# A nanobody against a DUF6197 family protein: side chains at a mixed aromatic and charged site

The target is a DUF6197 family protein from Actinomycetes, and the binder is a nanobody. The site sets a chemical problem: exposed aromatic and small nonpolar side chains lie close to both acidic and basic ones, with flexible, glycine-containing loop alongside. A binder has to cover the greasy part, answer the charges with opposite charges or hydrogen bonds, and still fit the loops.

Structures and outcomes alike are computed, not measured: each effect comes from comparing the interface scores that a structure prediction model gives the designs. Whether any of them really binds is unknown. Residues are numbered sequentially along each chain.

Target sequence: MNTAEILAKAADVIEKQGWAQGSFFERPTGDDGLPDLSIDARTCPVCARGGISVAVGQLPTFGDGAYVEADAIADWEVVATAEKVFADYLAAREGWPADRTMRPDIEYWNDTSERTAEEVVAALRDCASHVRDAV

Starting nanobody sequence: QVQLQESGGGLVQAGGSLRLSCAASGNIFGISIYGWYRQAPGKEREFVAGITSGGTLYADSVKGRFTISRDNAKNTVYLQMNSLKPEDTAVYYCAAYDGSLYEIYWGQGTQVTVSS

Predicted complex (target, then binder):
Amino acid sequence: MNTAEILAKAADVIEKQGWAQGSFFERPTGDDGLPDLSIDARTCPVCARGGISVAVGQLPTFGDGAYVEADAIADWEVVATAEKVFADYLAAREGWPADRTMRPDIEYWNDTSERTAEEVVAALRDCASHVRDAV
Amino acid sequence: QVQLQESGGGLVQAGGSLRLSCAASGNIFGISIYGWYRQAPGKEREFVAGITSGGTLYADSVKGRFTISRDNAKNTVYLQMNSLKPEDTAVYYCAAYDGSLYEIYWGQGTQVTVSS
Repeated sequence: MNTAEILAKAADVIEKQGWAQGSFFERPTGDDGLPDLSIDARTCPVCARGGISVAVGQLPTFGDGAYVEADAIADWEVVATAEKVFADYLAAREGWPADRTMRPDIEYWNDTSERTAEEVVAALRDCASHVRDAV
Repeated sequence: QVQLQESGGGLVQAGGSLRLSCAASGNIFGISIYGWYRQAPGKEREFVAGITSGGTLYADSVKGRFTISRDNAKNTVYLQMNSLKPEDTAVYYCAAYDGSLYEIYWGQGTQVTVSS
């Protein structure tokens, strides 16, 4: 999958499975009031970054990437590229600094209290279209 | 900016052991994953082992023989390689992923040669 396909798929993931704020994914609570660990995290509600990981079949966390099969590490470069492209897209759209060390990150944007799932889905799809149209 | 410096490579006989080190320096506070990759002549670079706060991961070809570990006080990641085989001969690369900047960093590599 190329970057545009990944970003479009991440939008589809969020639209289908739900959107998360404050965490990369939200695991459902079981009948005992604890997180239901039988649920595959890749099927849970996800934030924008979690959606990008799930779009390539990976767990929706940076740290949990170590639990995927060894050939999924090649997908880390593809995921990192897609995240970087989306972060640059958001920075341009929001008027954030060009210097990444001075910017808010994707999680800050995703977790803003007024943010909606519809805005995140639209931003991912718009970024995907922008990448597709670049020569 | 992150710099990764590998060390500990060399020549060893089959059945022997080596310990690789990867010293990380620079702006390392955003790094969430460290890993080891290897590239044999004429082959693609392949994953060997990874370490995160959530645990460790190994390629099937090295499970039970190699152990990845880290020393946070020294900002150093290790690869203990035991029961080495000629097919383990490769250049070994340290890698680090900074999830706050969306950057993957690579070391320059260290040669491991396993003679029969």

In the starting model, binder I33 (CDR1) and Y97 (CDR3) cover the target's F62 and W76. Binder Y102 lies among the target's R49, E83, K84, A87 and I106, and binder E103 forms salt bridges with the target's K84 and R100. In CDR2, T52 hydrogen-bonds to the backbone of the target's G63, and L57 rests on V68.

## 1. S32R

This variant carries one mutation in CDR1, S32R, and is predicted to bind more weakly than the starting design, which remains the running best. S32 has no steady partner on the target. With arginine there, the model no longer settles on a trustworthy placement of the binder. One possible reason is size and charge: a long, positive side chain replaces a small neutral one where no acidic partner is evident.

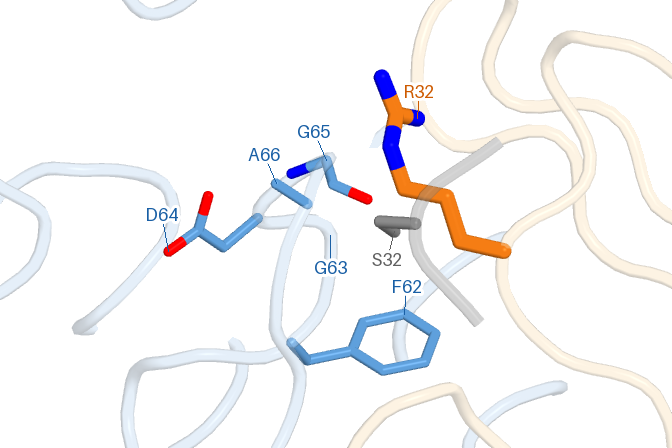
S32R in CDR1 of the binder (old side chain gray, new one orange), with the target's F62, G63, D64, G65 and A66 in blue. Throughout, dashed lines are the polar contacts of just the one model drawn; the text follows the consensus of the predictions, so the two can differ.

## 2. L57F

The mutation L57F, late in CDR2, leaves predicted affinity about unchanged, so the starting design stays the running best. L57 rests on the target's V68, whereas F57 makes only slight contact with it. The larger aromatic ring therefore finds no better nonpolar partner here, which probably explains why it brings no gain.

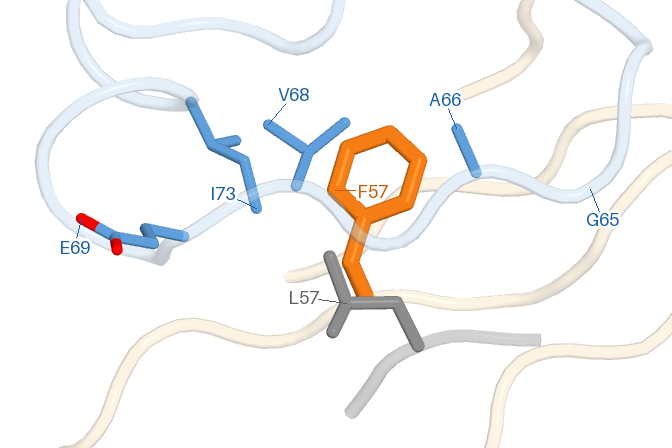
L57F in CDR2, with the target's G65, A66, V68, E69 and I73.

## 3. S32R, T52D and L101T

Three mutations come together: S32R in CDR1, T52D in CDR2 and L101T in CDR3. The variant is predicted to strengthen binding and becomes the running best. The pose shifts. D52 now hydrogen-bonds to the target's T61 and to the backbone of F62, where T52 had bonded to the backbone of G63. R32 lies against F24, though near the like-charged R49. T101 only grazes the target's R100 and T101, which L101 had covered.

Elsewhere, L57 gains contact with F62 and I104 with W76, while Y97 gives up both of those residues. The acid's added hydrogen bonding may help, but the three mutations cannot be separated. S32R alone is predicted to be harmful in the starting design, so its value seems to depend on its surroundings.

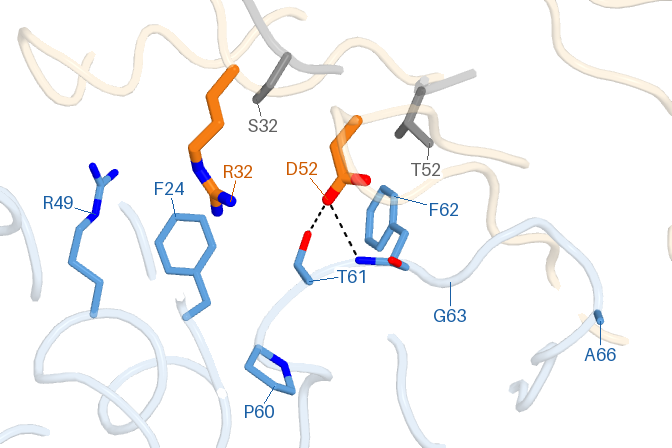
T52D and S32R, with the target's F24, R49, P60, T61, F62, G63 and A66.

## 4. R32N, Y34D and D52G

This variant combines R32N and Y34D in CDR1 with D52G in CDR2. It is expected to reduce affinity greatly, and the running best is kept. R32 had lain against F24, Y34 had made slight contact with W76, and D52 had held T61 and the backbone of F62. None of the replacements has a dependable position in the model. Glycine has no side chain with which to replace the aspartate's hydrogen bonds, a likely part of the loss, although the share due to each mutation is unknown.

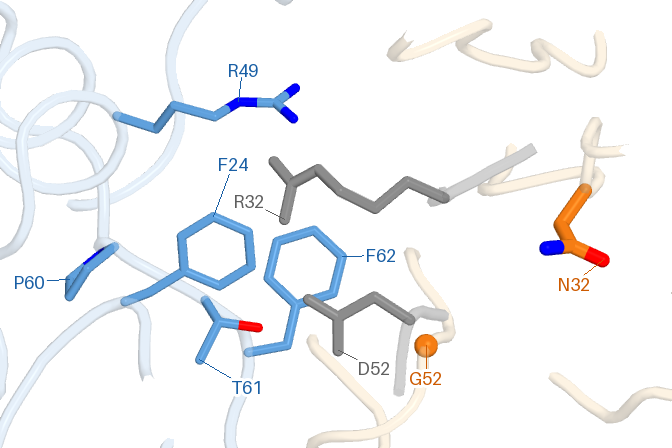
D52G and R32N, the variant laid onto the earlier design's pose, with the target's F24, R49, P60, T61 and F62.

## 5. D52Y, L57W and Y97V

Here D52Y and L57W alter CDR2 while Y97V alters CDR3. Binding is predicted to weaken by a large margin, and the running best does not change. Y97 had hydrogen-bonded to the target's R49 and E83 and covered A80; D52 had bonded at T61 and F62; L57 had touched F62. The new side chains have no reliable placement. Valine cannot make the side-chain hydrogen bonds that tyrosine made, which may contribute, but the mutations arrive together and their effects cannot be divided.

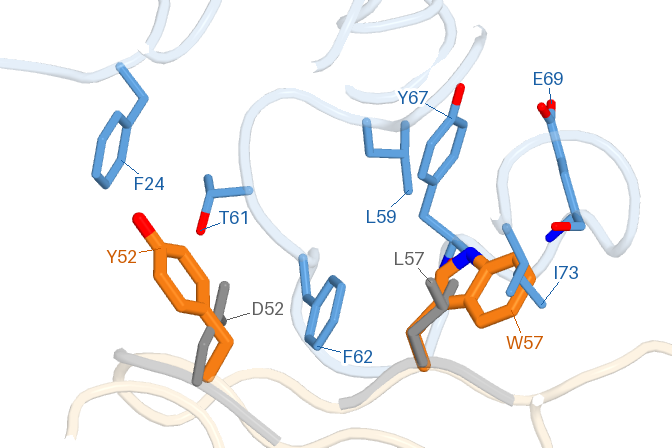
L57W and D52Y, the variant laid onto the earlier design's pose, with the target's F24, L59, T61, F62, Y67, E69 and I73.

## 6. I33P

A single CDR1 mutation, I33P, is predicted to weaken binding greatly, so the running best stands. I33 covers the target's F62 and W76, a nonpolar role well suited to isoleucine. With proline, the predicted complex loses its well-defined arrangement. Proline is also nonpolar, so greasiness alone does not account for the result; its smaller, more rigid side chain may simply fill this place less well.

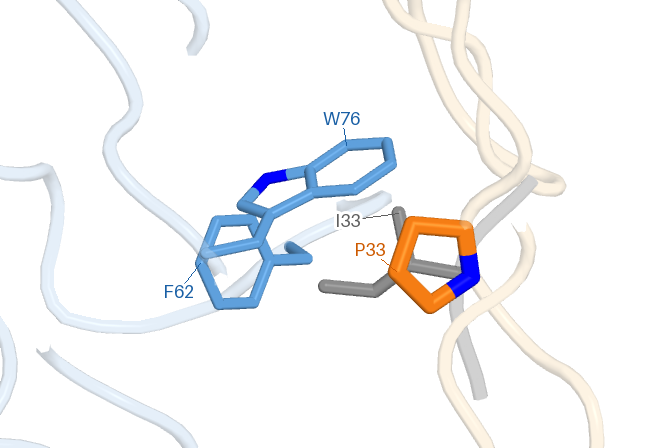
I33P in CDR1, with the target's F62 and W76.

## 7. G35L, D52E and G54A

G35L in CDR1 joins D52E and G54A in CDR2, and expected affinity stays much the same; the running best is retained. L35 gains contact with the target's F62 and W76. E52 keeps D52's hydrogen bonds to T61 and the backbone of F62, as its matching charge would allow. A54 loses the backbone-to-backbone hydrogen bond that G54 made with D64. Gains and losses may offset one another, though the contacts cannot show how much each mutation matters.

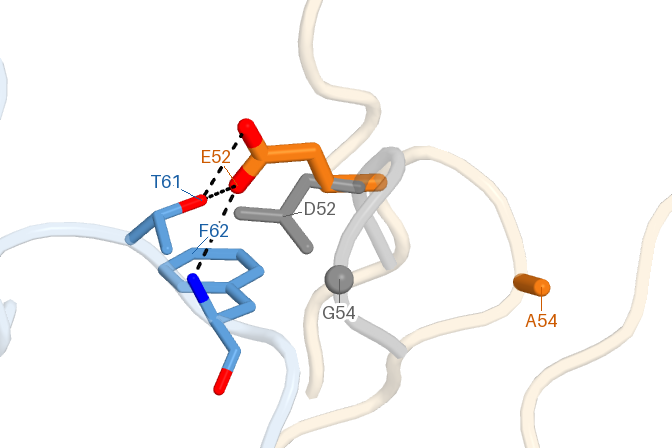
D52E and G54A in CDR2, with the target's T61 and F62.

## 8. L57F, G99Y and T101V

With L57F in CDR2 and G99Y and T101V in CDR3, this variant is predicted to bind far more weakly and is not carried forward. Yet several local contacts grow. F57 reaches A74 instead of F62, Y99 covers F24, R49 and F62 while keeping its backbone hydrogen bond to R49, and V101 covers the target's R100 and T101.

In exchange, R32 loses F24 and D52 loses its hydrogen bond to the backbone of F62. Those losses hardly seem to explain so large a drop, and the mutation responsible remains unclear.

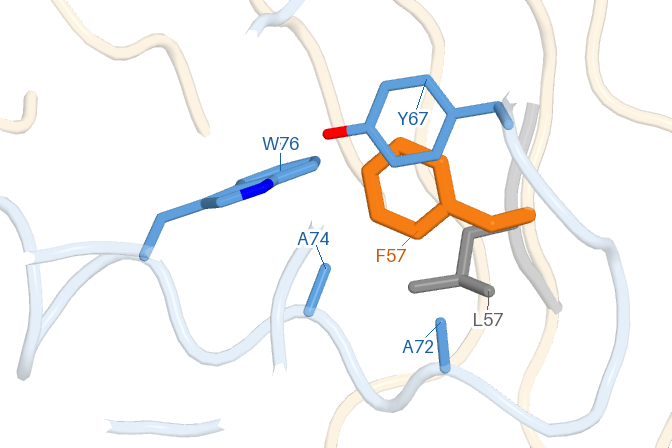
L57F, the old binder laid onto the new pose, with the target's Y67, A72, A74 and W76.

## 9. I33Y, G50Y and A59P

I33Y in CDR1 is combined with G50Y and A59P in CDR2. The variant is expected to reduce affinity sharply, leaving the running best in place. I33 had covered F62 and W76, G50 had only brushed F62, and A59 had no steady partner. The model gives no trustworthy pose for the replacements. Two tyrosines add considerable bulk near F62, which may crowd the interface, but A59P could matter too.

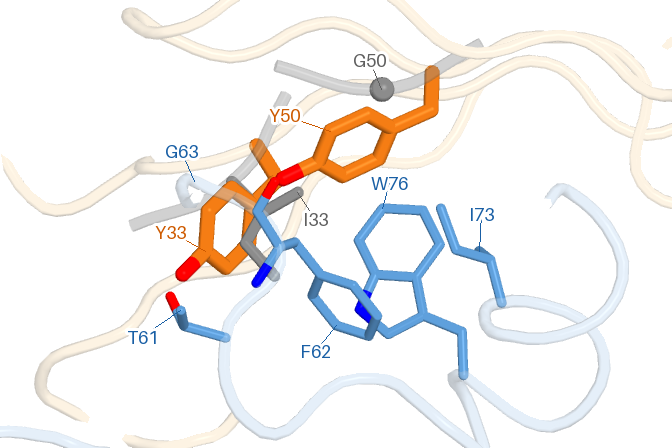
I33Y and G50Y, with the target's T61, F62, G63, I73 and W76.

## 10. Y34G

Y34G, alone in CDR1, is predicted to weaken binding by a large margin, and the running best is unchanged. Y34 makes only slight contact with the target's W76, yet replacing it with glycine leaves the complex without a dependable pose. That thin contact does not explain the size of the effect. Losing the whole aromatic side chain may disturb more of the binder than this one touch suggests.

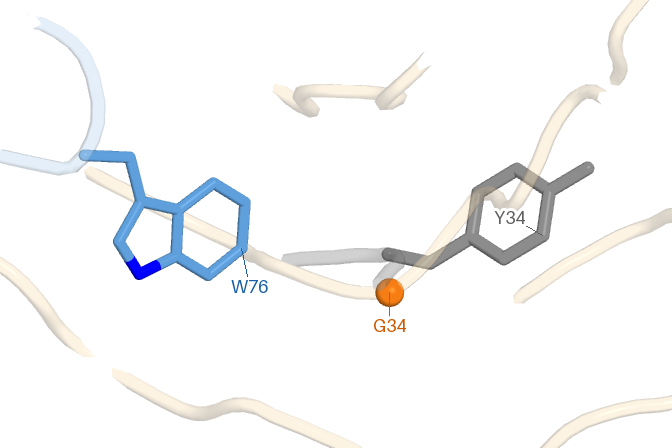
Y34G, the variant laid onto the earlier design's pose, with the target's W76.

## 11. L57G

The CDR2 mutation L57G is predicted to strengthen binding greatly and becomes the running best. L57 had rested on F62; G57 merely grazes D71 and I73. As the pose shifts, I33 gains I73, and framework residue Y37 gains hydrogen bonds to D75 and to the backbone of E77. R32 leaves F24 and the like-charged R49, while D52 loses its bond to the backbone of F62. Removing bulk at position 57 may let the rest of the binder settle more favorably.

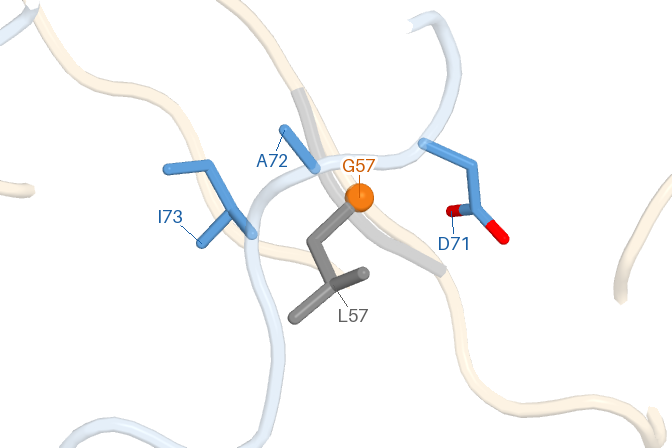
L57G, the old binder laid onto the new pose, with the target's D71, A72 and I73.

## 12. G55Y

G55Y, also in CDR2, is expected to enhance affinity further, by a plain margin, and this variant is now the running best. G55 had barely met I73, while Y55 lies against both Y67 and I73. I33 loses its contact with I73 in return. An aromatic side chain suits this pairing of an aromatic and a nonpolar residue, which probably accounts for the gain.

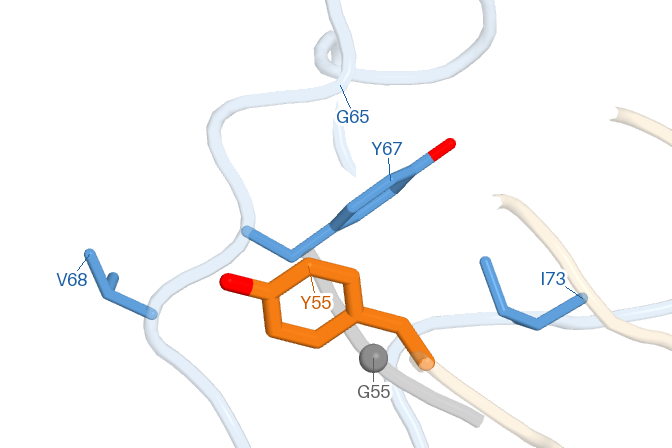
G55Y in CDR2, with the target's G65, Y67, V68 and I73.

## 13. A96E, S100T and Y102S

Three CDR3 mutations, A96E, S100T and Y102S, together are predicted to weaken binding greatly; the running best remains. A96 and S100 had made only slight contact, with W76 and R100 respectively. Y102 had covered E83, K84, A87, D105 and I106 and hydrogen-bonded to the backbone of I106. No replacement is placed with confidence. Serine is too small to cover what tyrosine covered, a plausible cause, though A96E also brings a charge close to W76.

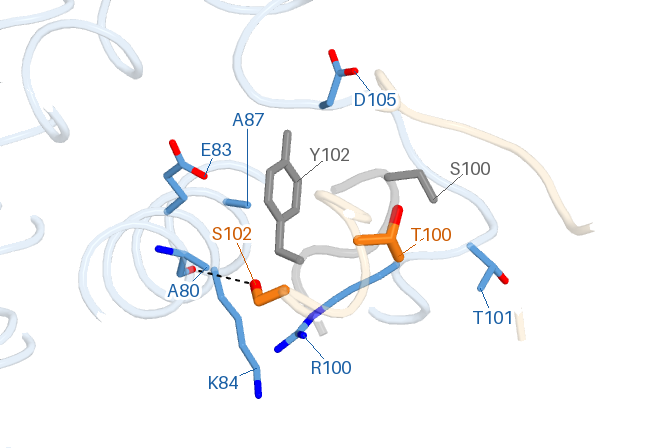
Y102S and S100T in CDR3, with the target's A80, E83, K84, A87, R100, T101 and D105.

## 14. Y58W, T101D and I104Y

Y58W in CDR2 comes with T101D and I104Y in CDR3, and the variant is predicted to bind much more weakly, so it is set aside. Y58 had lightly touched D71 and I73, binder T101 had covered the target's R100 and T101, and I104 had covered A80 and T81. The new pose is not dependable. The larger tyrosine at 104 may fit poorly against those small residues, but nothing isolates it from the other two mutations.

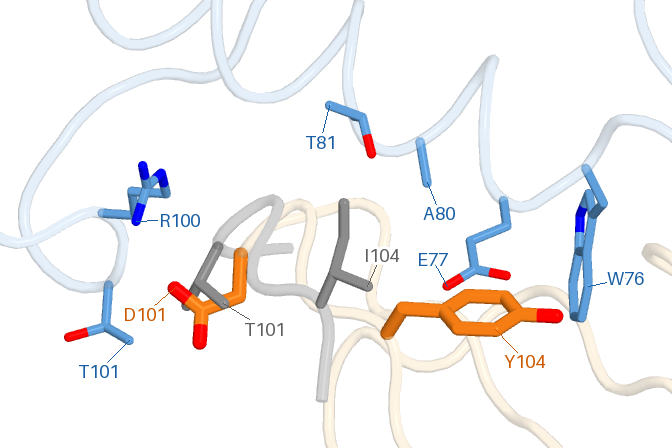
I104Y and T101D in CDR3, with the target's W76, E77, A80, T81, R100 and T101.

## 15. Y34R

Y34R in CDR1 is expected to reduce affinity greatly, and the running best holds. In that design, Y34 makes a backbone hydrogen bond to W76. R34 instead lies against F62 and W76, and I33 loses its contact with both. R32 also loses its hydrogen bond to the backbone of G63, though D52 gains F62 and Y102 gains R49. A charged side chain taking over an aromatic patch from a nonpolar one is a plausible reason for the drop.

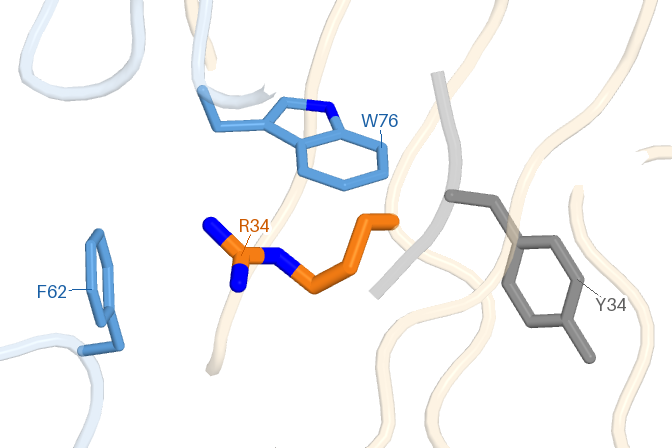
Y34R in CDR1, with the target's F62 and W76.

## The final design

The overall best is the G55Y variant, which carries S32R, T52D, G55Y, L57G and L101T relative to the start. It is predicted to bind far more tightly than the starting design, in a confidently modelled pose.

Final nanobody sequence: QVQLQESGGGLVQAGGSLRLSCAASGNIFGIRIYGWYRQAPGKEREFVAGIDSGYTGYADSVKGRFTISRDNAKNTVYLQMNSLKPEDTAVYYCAAYDGSTYEIYWGQGTQVTVSS

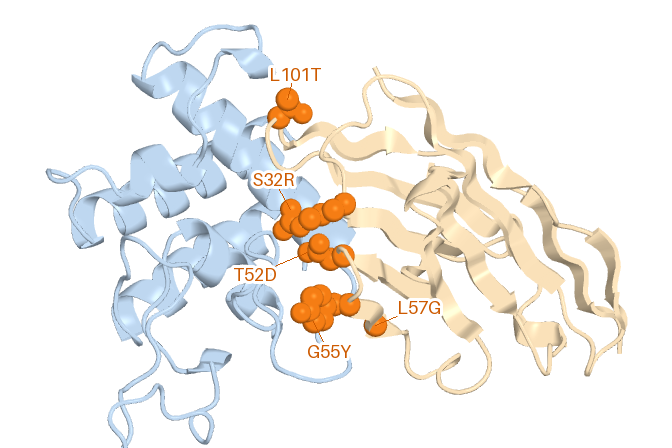
The whole final complex, with the target in pale blue, the binder in pale orange, and the side chains that differ from the start as orange spheres.

## What this target wants from a binder

The predictions favor a nonpolar side chain at 33 to cover the target's F62 and W76, with isoleucine preferred to proline; tyrosine there fails only in company. They favor keeping Y34, since glycine and arginine each weaken predicted binding greatly on their own.

In CDR2, they favor an aromatic residue at 55, facing Y67 and I73, and minimal bulk at 57. Phenylalanine at 57 gives no gain alone, and larger side chains there otherwise appear only in failing combinations. An acid at 52 looks suitable: aspartate arrives with a predicted gain and glutamate is tolerated, though neither is tested alone.

In CDR3, Y97 and Y102 offer both aromatic cover and hydrogen bonding around A80, E83 and K84, and their replacements appear only in weaker groups. E103, never varied, answers the positive K84 and R100. Arginine at 32 depends on context, being harmful alone at the start yet part of the final design. The predictions caution most clearly against disturbing 33 and 34, and against judging a mutation by its own contacts alone.